# Antibody interface mutations against Shewanella sediminis ApaG

The target was protein ApaG from Shewanella sediminis: MTSLEDSIKVEVKTEYIEGQSSPTEERYLFRYTITIVNLGEKAVTLKSRYWSITDANNHNSEVRGEGVVGETPTIEPDSAYQYTSGTVLETPLGVMQGSYTMITGEGESFKAQIPPFRLAVPGMLH

The starting binder was an antibody Fv: VH: QVQLVQSGAEVKKPGASVKVSCKASGYTFTDYPIHWVRQAPGQGLEWMGYINPKNIIKKYNEKFRGKATMTSDTSASTAYMELSSLRSDDTAVYYCAREDLSSQGMDYWGQGTTVTVSS VL: DIVMTQSPSTLSASVGDRVTITCKASQDIMFFLAWYQQKPGKAPKLLISDASNLESGVPSRFSGSGSGTEFTLTISSLQPDDFATYFCQQQYDNPWTFGQGTKLEIK

Here is the predicted structure of the unmutated complex.
């Protein structure tokens, strides 16, 4: 492993929640499931999250907070952590990206990157 | 048909341990998390935590961390919950339940296991 | 912990009535809300997921609505089989807390 940041893989799946969305009120709800895989040799603890959310009107919003879903998980080497949460867009298309602030048992702090992923109402790409 | 069958009722003394089992059938055991929920006599429901058998990720309600230990045996399609250092206020019915992957709702429940801690 | 407060705690109603049970969250939980029915001596049964999604096999007289901090379960025409205790549960943050329950008494 070349760096702590490269040892953490972040995978994302998304789902549009039609039953809780209202296009006429410009409210589009999405569920996202994050899988965080520790491919490194040290256990890491997720301390905080950062999200940058950009909608189709290029409006950017940011979210910062401790942990995820009420937890500050420790992820052992060769193990994974998974959680599900949601977000609301005012447009039927948008992009989320960000990072997790991680700390090792030795107190080393680093950011695990969350690659950009798209939130889209089904059918908006055609 | 999806079914969760739990082990039978237990009567224990304070300070003892109990291990409740939850055997799953009718679906792929490793594809769905198993939750544990308790209900004290005449009271509401209290979520204790879950185990995901695919990757052995566990989440505990912090109230039960150290009291409850959740495990699974994928070859037996069975989840377990062990309660340690039992007290009289641990007297309850303990349910296992499967989480639906698409909605997080607990869509199938075991019949419950009554644990009685006698003074 | 997110506190889920149900009202009323007990509700008496007649067969055929429209019944509404309310669940309030102490903070925004978006749509991460489920409703369960529990009959005496039985395990809970999932009725509604994602605040409004009716589970398969649940009669269409049941419906759920709401988002954010306020949610309702509605029974449009009460039947004798609907005598039970109803619980909401948030699934937004650990721990996944239940409301205290609403006992629905017929007549």
């Amino acid at each position: 492993m070349t760096s702590l940041e490269d040892s953490i893989k972040v995978e994302v799946k998304t789902e549009y929640i039609e039953g809780q969305s209202s296009p006429t009120e410009e409210r589009y709800l999405f569920r996202y499931t994050i899988t965080i895989v520790n491919l490194g040799e040290k256990a890491v603890t997720l301390k905080s999250r950062y999200w940058s959310i950009t909608d189709a009107n290029n409006h950017n919003s940011e979210v910062r907070g401790e942990g995820v879903v009420g937890e500050t998980p420790t992820i052992e080497p060769d193990s994974a952590y998974q959680y599900t949460s949601g977000t609301v867009l005012e447009t039927p298309l948008g992009v989320m990206q960000g990072s997790y602030t991680m700390i090792t048992g030795e107190g080393e702090s680093f950011k695990a990157q969350i690659p950009p992923f798209r939130l889209a109402v089904p059918g908006m790409l055609h | 048909q999806v079914q969760l069958v739990q082990s039978g009722a237990e009567v224990k003394k304070p300070g003892a341990s109990v291990k409740v089992s939850c055997k799953a059938s009718g679906y792929t055991f490793t594809d769905y998390p198993i939750h544990w929920v308790r209900q004290a006599p005449g009271q509401g429901l209290e979520w204790m935590g879950y185990i995901n058998p695919k990757n052995i990720i566990k989440k505990y309600n912090e109230k039960f961390r150290g009291k409850a230990t959740m495990t699974s045996d994928t070859s037996a399609s069975t989840a377990y919950m062990e309660l340690s250092s039992l007290r009289s206020d641990d007297t309850a019915v303990y349910y296992c339940a499967r989480e639906d992957l698409s909605s997080q709702g607990m869509d199938y429940w075991g019949q419950g296991t009554t644990v009685t801690v006698s003074s | 912990d997110i506190v889920m407060t149900q009202s009323p705690s007990t509700l008496s109603a007649s067969v055929g009535d429209r019944v509404t049970i309310t669940c309030k969250a102490s903070q925004d939980i978006m749509f991460f809300l489920a409703w369960y029915q529990q009959k005496p001596g039985k395990a809970p049964k999932l009725l509604i997921s994602d605040a409004s999604n009716l589970e398969s096999g649940v009669p269409s007289r049941f419906s759920g609505s709401g988002s954010g901090t306020e949610f309702t379960l509605t029974i449009s025409s009460l039947q004798p089989d609907d005598f039970a205790t109803y619980f909401c549960q948030q699934q937004y943050d650990n721990p996944w807390t239940f409301g205290q329950g609403t006992k629905l008494e017929i007549k």

The site was a strand-rich face of ApaG that included R31 and the stretch from A80 to T87, together with loop residues I17, V69 and E71 and the helical residue Q20. In the starting design, heavy-chain CDR-H2 lay against target A80 to Q82 and E71, while CDR-H3 met R31 and T84. The light-chain loops covered target I17, Q20, L29, R31, V69, E71 and S85 to T87.

All structures and outcomes described here were computed rather than measured, by predicting each complex and scoring its interface. Each variant was made from the best design so far and compared with it. Residues are numbered sequentially along each chain, not by an antibody scheme.

## 1. Light-chain A51->V and D93->G

Together, light-chain A51->V and D93->G were inferior by the score to the starting design. In CDR-L2, valine packed against target Q20, which alanine had only grazed. In CDR-L3, glycine gave up most of the aspartate's contact with target V69. Heavy-chain I57 also lost its packing on target Y81 and Q82, although light-chain F32 gained contact with target R31 and T84. This variant could not separate the two mutations, and neither was kept.

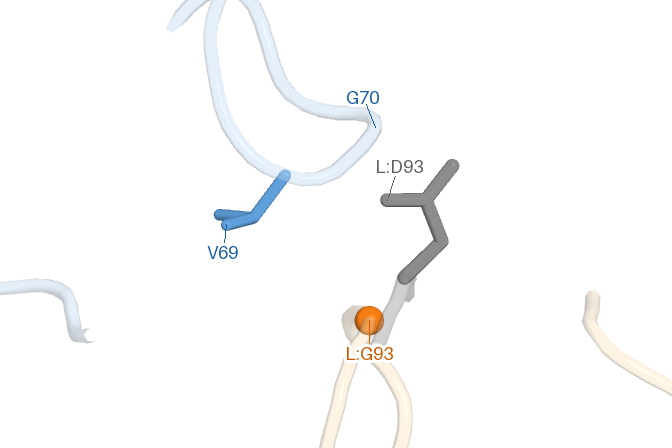
Light-chain D93->G beside target V69 and G70, with the old side chain in gray, the new residue in orange and target residues in blue. The close-ups each come from a single predicted structure, whose polar contacts are dashed; a bond that most other predictions lack is treated as absent in the text.

## 2. Light-chain D93->G

On its own, light-chain D93->G was far inferior by the score. Packing on target V69 again faded, heavy-chain I57 left target Y81, and light-chain F32 made the same gains as before. Glycine offers no side chain to a hydrophobic neighbor and makes a loop more flexible, either of which could explain the cost. The milder loss in variant 1 suggested that light-chain V51 had partly compensated.

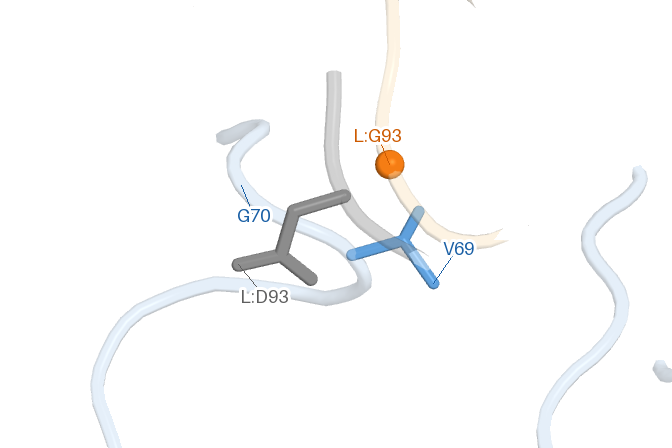
Light-chain D93->G with target V69 and G70.

## 3. Heavy-chain S102->T

The score rated heavy-chain S102->T, in CDR-H3, inferior to the starting design. Serine had been linked to target R31 by a backbone hydrogen bond, whereas threonine made only marginal contact. Heavy-chain Q104 gained a hydrogen bond to R31, but heavy-chain I57 lost its packing along target A80, Y81 and Q82. In this setting, the added methyl group may have shifted how the heavy chain sat on the strands.

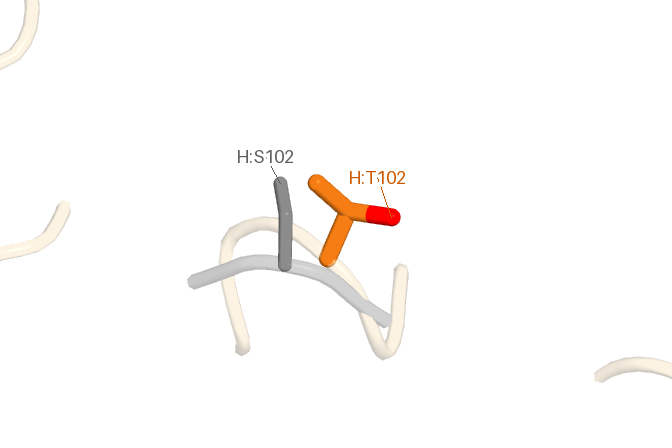
Heavy-chain S102->T, with no target residue near enough to be drawn.

## 4. Heavy-chain K59->Y

Heavy-chain K59->Y, in CDR-H2, also proved inferior by the score. Lysine had formed a salt bridge with target E71 and rested against both E71 and Y81. Tyrosine kept only the packing on E71, and heavy-chain I57 lost contact with target A80 and Q82. New hydrogen bonds, including one from heavy-chain Y50 to E71, apparently did not replace the charge pairing. The starting design remained the best so far.

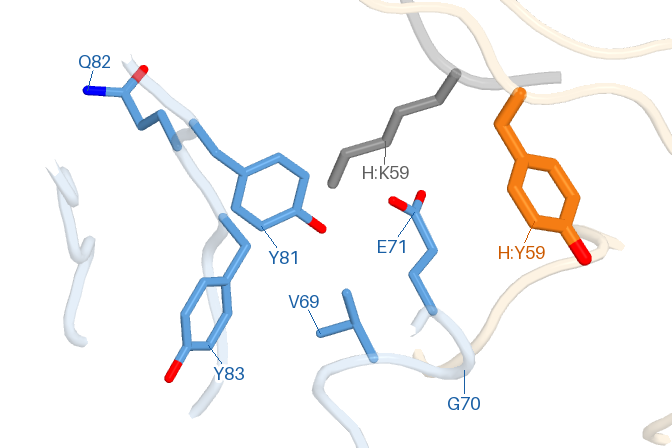
Heavy-chain K59->Y with target V69 to E71 and Y81 to Y83.

## 5. Heavy-chain N55->Y and S103->T

The variant carrying heavy-chain N55->Y and S103->T was superior by the score and became the best design so far. In CDR-H2, asparagine had made no stable contact, whereas the larger tyrosine reached target T35 and A80, small residues against which a ring can lie. Position 103, in CDR-H3, only brushed target R31 before and after. Light-chain G66 gained a backbone hydrogen bond to target Q20 as light-chain D50 lost one. The contacts pointed toward the tyrosine, but this pairing alone could not assign the credit.

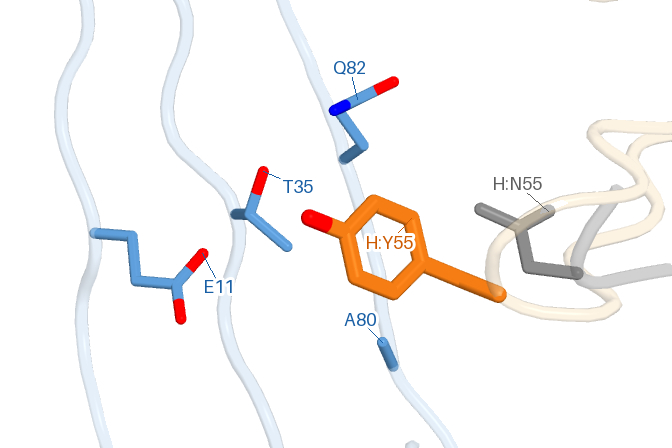
Heavy-chain N55->Y with target E11, T35, A80 and Q82.

## 6. Light-chain M30->T

Light-chain M30->T, in CDR-L1, gave a design far inferior by the score. Methionine had lain across target G86 and T87, while threonine made no lasting contact. Glycine leaves a strand's backbone exposed, and a long, flexible, nonpolar side chain probably covered that surface where a short one could not. Farther away, heavy-chain Y55 and I57 shifted from target A80 toward Q82, and heavy-chain K54 came near the like charge of target K13.

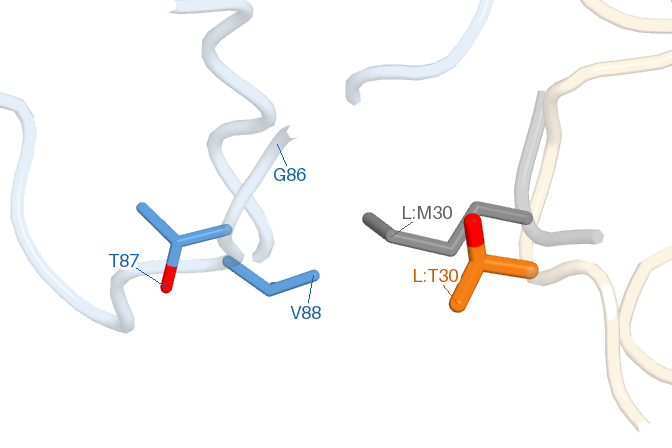
Light-chain M30->T with target G86, T87 and V88.

## 7. Heavy-chain Y55->K and S102->Y, light-chain D93->W and N94->V

Combining heavy-chain Y55->K and S102->Y with light-chain D93->W and N94->V was far inferior by the score. The replaced heavy-chain residues had engaged target T35, A80 and R31, and the light-chain pair had held target V69 and E71 through packing and hydrogen bonds. The prediction could not place this variant reliably, so its contacts could not explain the loss or implicate any one mutation.

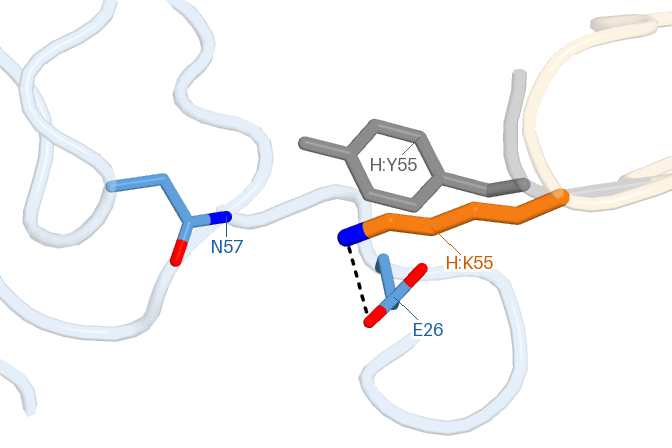
Heavy-chain Y55->K, with the old binder laid onto the new pose and target E26 and N57 drawn.

## 8. Heavy-chain N52->T and Q104->S

Heavy-chain N52->T with Q104->S left the score essentially unchanged. Threonine lost the asparagine's hydrogen bond to target Q82, and the shorter serine scarcely reached target T84, where glutamine had packed. Neither contact therefore seemed essential in this background. The mutations were not carried forward.

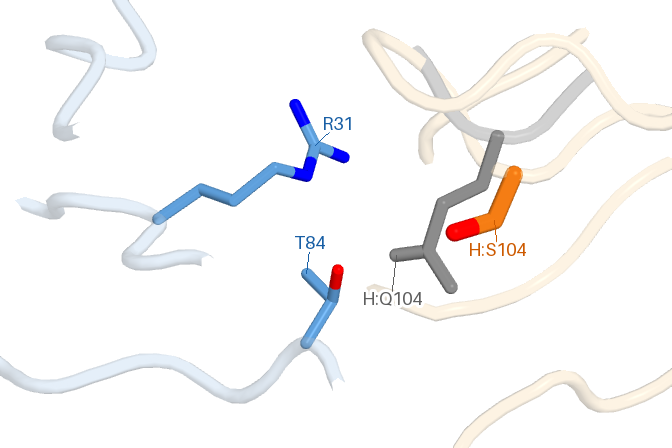
Heavy-chain Q104->S with target R31 and T84.

## 9. Heavy-chain Y55->L and T103->D

With heavy-chain Y55->L and T103->D, the design was about level with the best so far and was not adopted. Leucine packed on target Q82 in place of T35 and A80, so another sizeable nonpolar side chain appeared workable at position 55. Aspartate remained at the fringe of target R31 and formed no salt bridge despite its opposite charge. New hydrogen bonds from heavy-chain K59 to target Y81 and from heavy-chain Q104 to target R31 may have offset the losses.

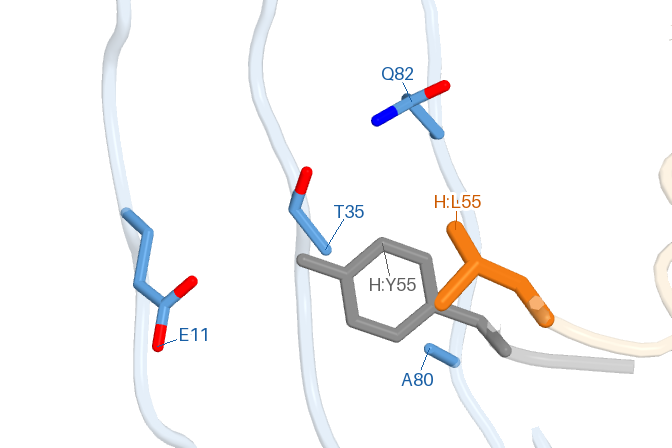
Heavy-chain Y55->L with target E11, T35, A80 and Q82.

## 10. Heavy-chain Y55->N

The reversion heavy-chain Y55->N was inferior by the score. Packing on target T35 and A80 disappeared, and heavy-chain I57 lost its hold on target A80 and Y81. Because heavy-chain T103 stayed in place, this variant isolated the tyrosine and supported its contribution to the gain in variant 5.

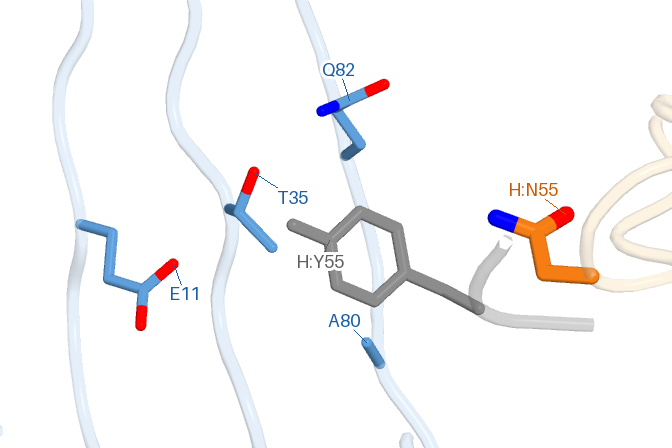
Heavy-chain Y55->N with target E11, T35, A80 and Q82.

## 11. Light-chain A51->N

Light-chain A51->N made no appreciable difference to the score. The asparagine packed against target Q20 and hydrogen-bonded to it, as two amides readily can, where alanine had hardly made contact. However, heavy-chain Y55 came away from target T35 and A80, and light-chain F31 from target R31. The gains and losses may have cancelled, and alanine was retained.

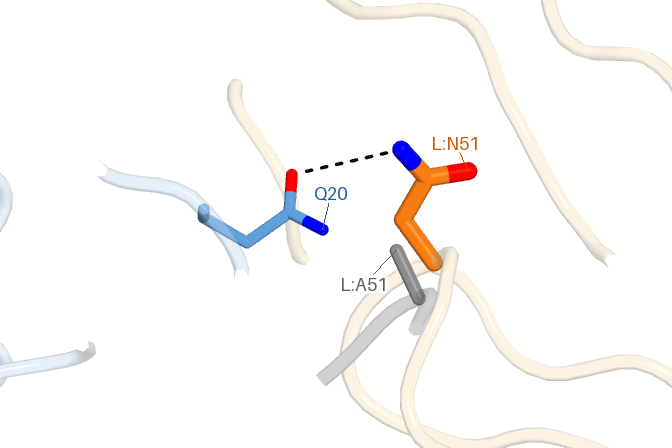
Light-chain A51->N with target Q20.

## 12. Heavy-chain S102->D and Q104->A, light-chain F31->Y and S52->Q

Heavy-chain S102->D and Q104->A, made alongside light-chain F31->Y and S52->Q, produced a variant far inferior by the score. Light-chain F31 had nestled among target I17, Q20, L29 and R31, and light-chain S52 had hydrogen-bonded to target Q20 and the G19 backbone. The heavy-chain pair had contacted target R31 and T84. No dependable arrangement of the new complex emerged, which left the cause unresolved.

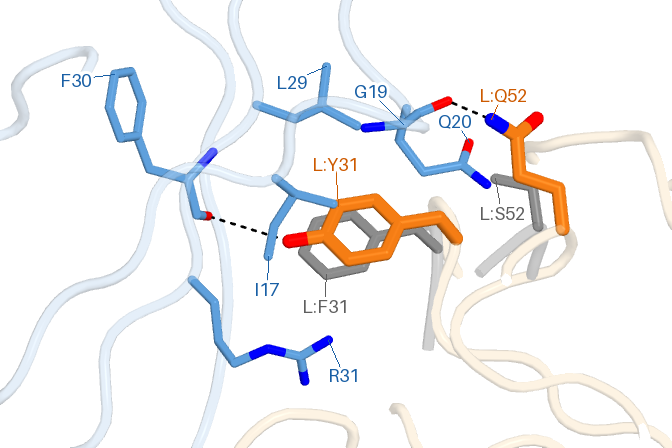
Light-chain F31->Y and S52->Q with target I17, G19, Q20, L29, F30 and R31.

## 13. Light-chain D93->K

By the score, light-chain D93->K was slightly superior, and it was carried forward. Lysine kept the packing on target V69 and extended it to G70, plausibly through its long aliphatic stem, since it formed no salt bridge. Heavy-chain Y55 gained a hydrogen bond to target E11. Losses elsewhere, including the backbone hydrogen bond between light-chain N94 and target V69, may have kept the benefit small.

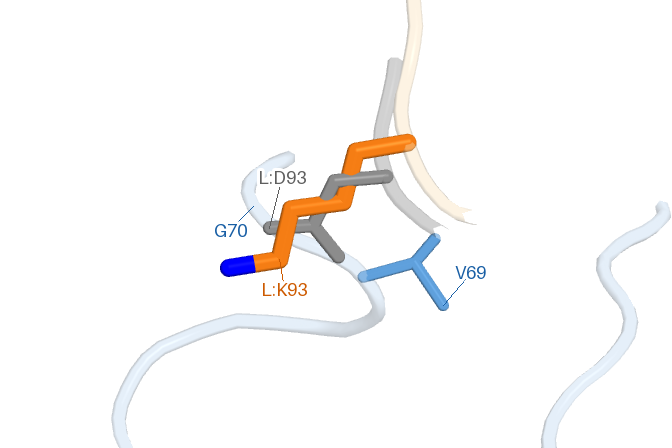
Light-chain D93->K with target V69 and G70.

## 14. Heavy-chain N52->L, L101->T and S102->T, light-chain P95->T

Heavy-chain N52->L, L101->T and S102->T, together with light-chain P95->T, were superior by the score, and all were kept. Heavy-chain L101 had only skimmed target R31 and Q82, whereas T101 formed backbone and side-chain hydrogen bonds with target K13. Heavy-chain T102 preserved the backbone hydrogen bond to target R31 and added packing on E15, while heavy-chain Q104 gained packing and a hydrogen bond at R31. Heavy-chain L52 lost the hydrogen bond to target Q82, and light-chain position 95 had no stable contact in either form.

No single mutation could be credited. S102->T had been inferior alone in variant 3, so either its effect depended on the surrounding residues or the other mutations outweighed it.

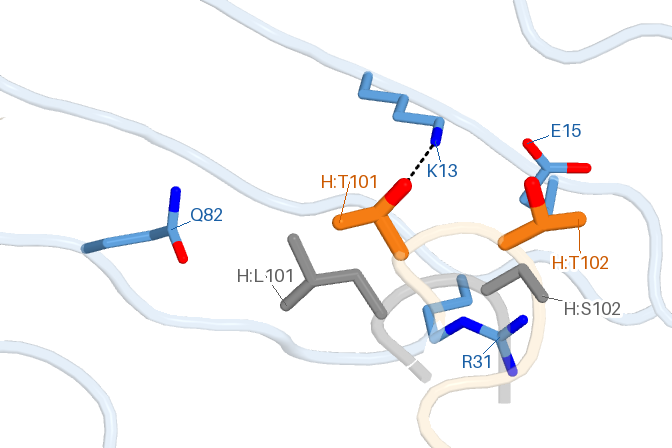
Heavy-chain S102->T and L101->T with target K13, E15, R31 and Q82.

## The final design and what the predictions favored

Variant 14 was the best overall and was far superior to the start by the score. It carried heavy-chain N52->L, N55->Y, L101->T, S102->T and S103->T, and light-chain D93->K and P95->T. Its interface was predicted with confidence.

Final sequence: VH: QVQLVQSGAEVKKPGASVKVSCKASGYTFTDYPIHWVRQAPGQGLEWMGYILPKYIIKKYNEKFRGKATMTSDTSASTAYMELSSLRSDDTAVYYCAREDTTTQGMDYWGQGTTVTVSS VL: DIVMTQSPSTLSASVGDRVTITCKASQDIMFFLAWYQQKPGKAPKLLISDASNLESGVPSRFSGSGSGTEFTLTISSLQPDDFATYFCQQQYKNTWTFGQGTKLEIK

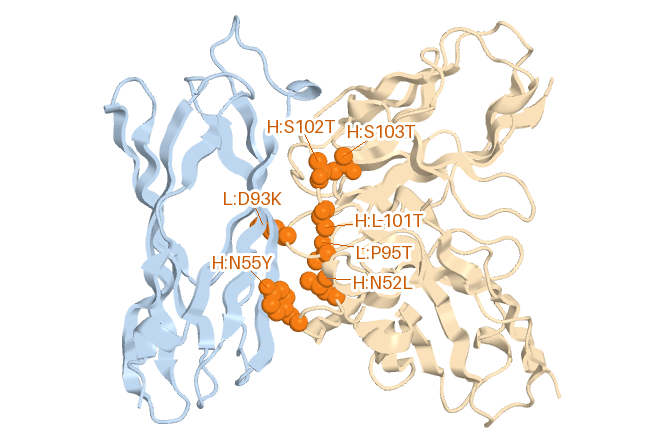
The whole final complex, with the target in pale blue, the binder in pale orange and side chains that differ from the start as orange spheres.

The predictions favored side chains long enough to cover ApaG's small surface residues. Single mutations supported methionine at light-chain 30 over target G86, a large residue such as tyrosine at heavy-chain 55 over target T35 and A80, and a side chain at light-chain 93 that reached target V69, with lysine slightly ahead of aspartate. They also supported a positively charged lysine at heavy-chain 59 opposite target E71.

Other preferences rested on the modelled contacts and on grouped mutations. Small polar residues at heavy-chain 101 and 102 met target K13, E15 and R31, and R31 was further held by heavy-chain Q104 and the acidic light-chain D50. Aromatic light-chain F31 and F32 and aliphatic heavy-chain I57 supplied packing, while polar light-chain S52 and N94 hydrogen-bonded to target Q20 and E71, respectively.

The predictions disfavored glycine at light-chain 93, short polar residues at light-chain 30 or heavy-chain 55, and trading the charge at heavy-chain 59 for a ring. They also argued against replacing established contact residues on both chains at once, which in both cases left the binder without a reliable predicted position.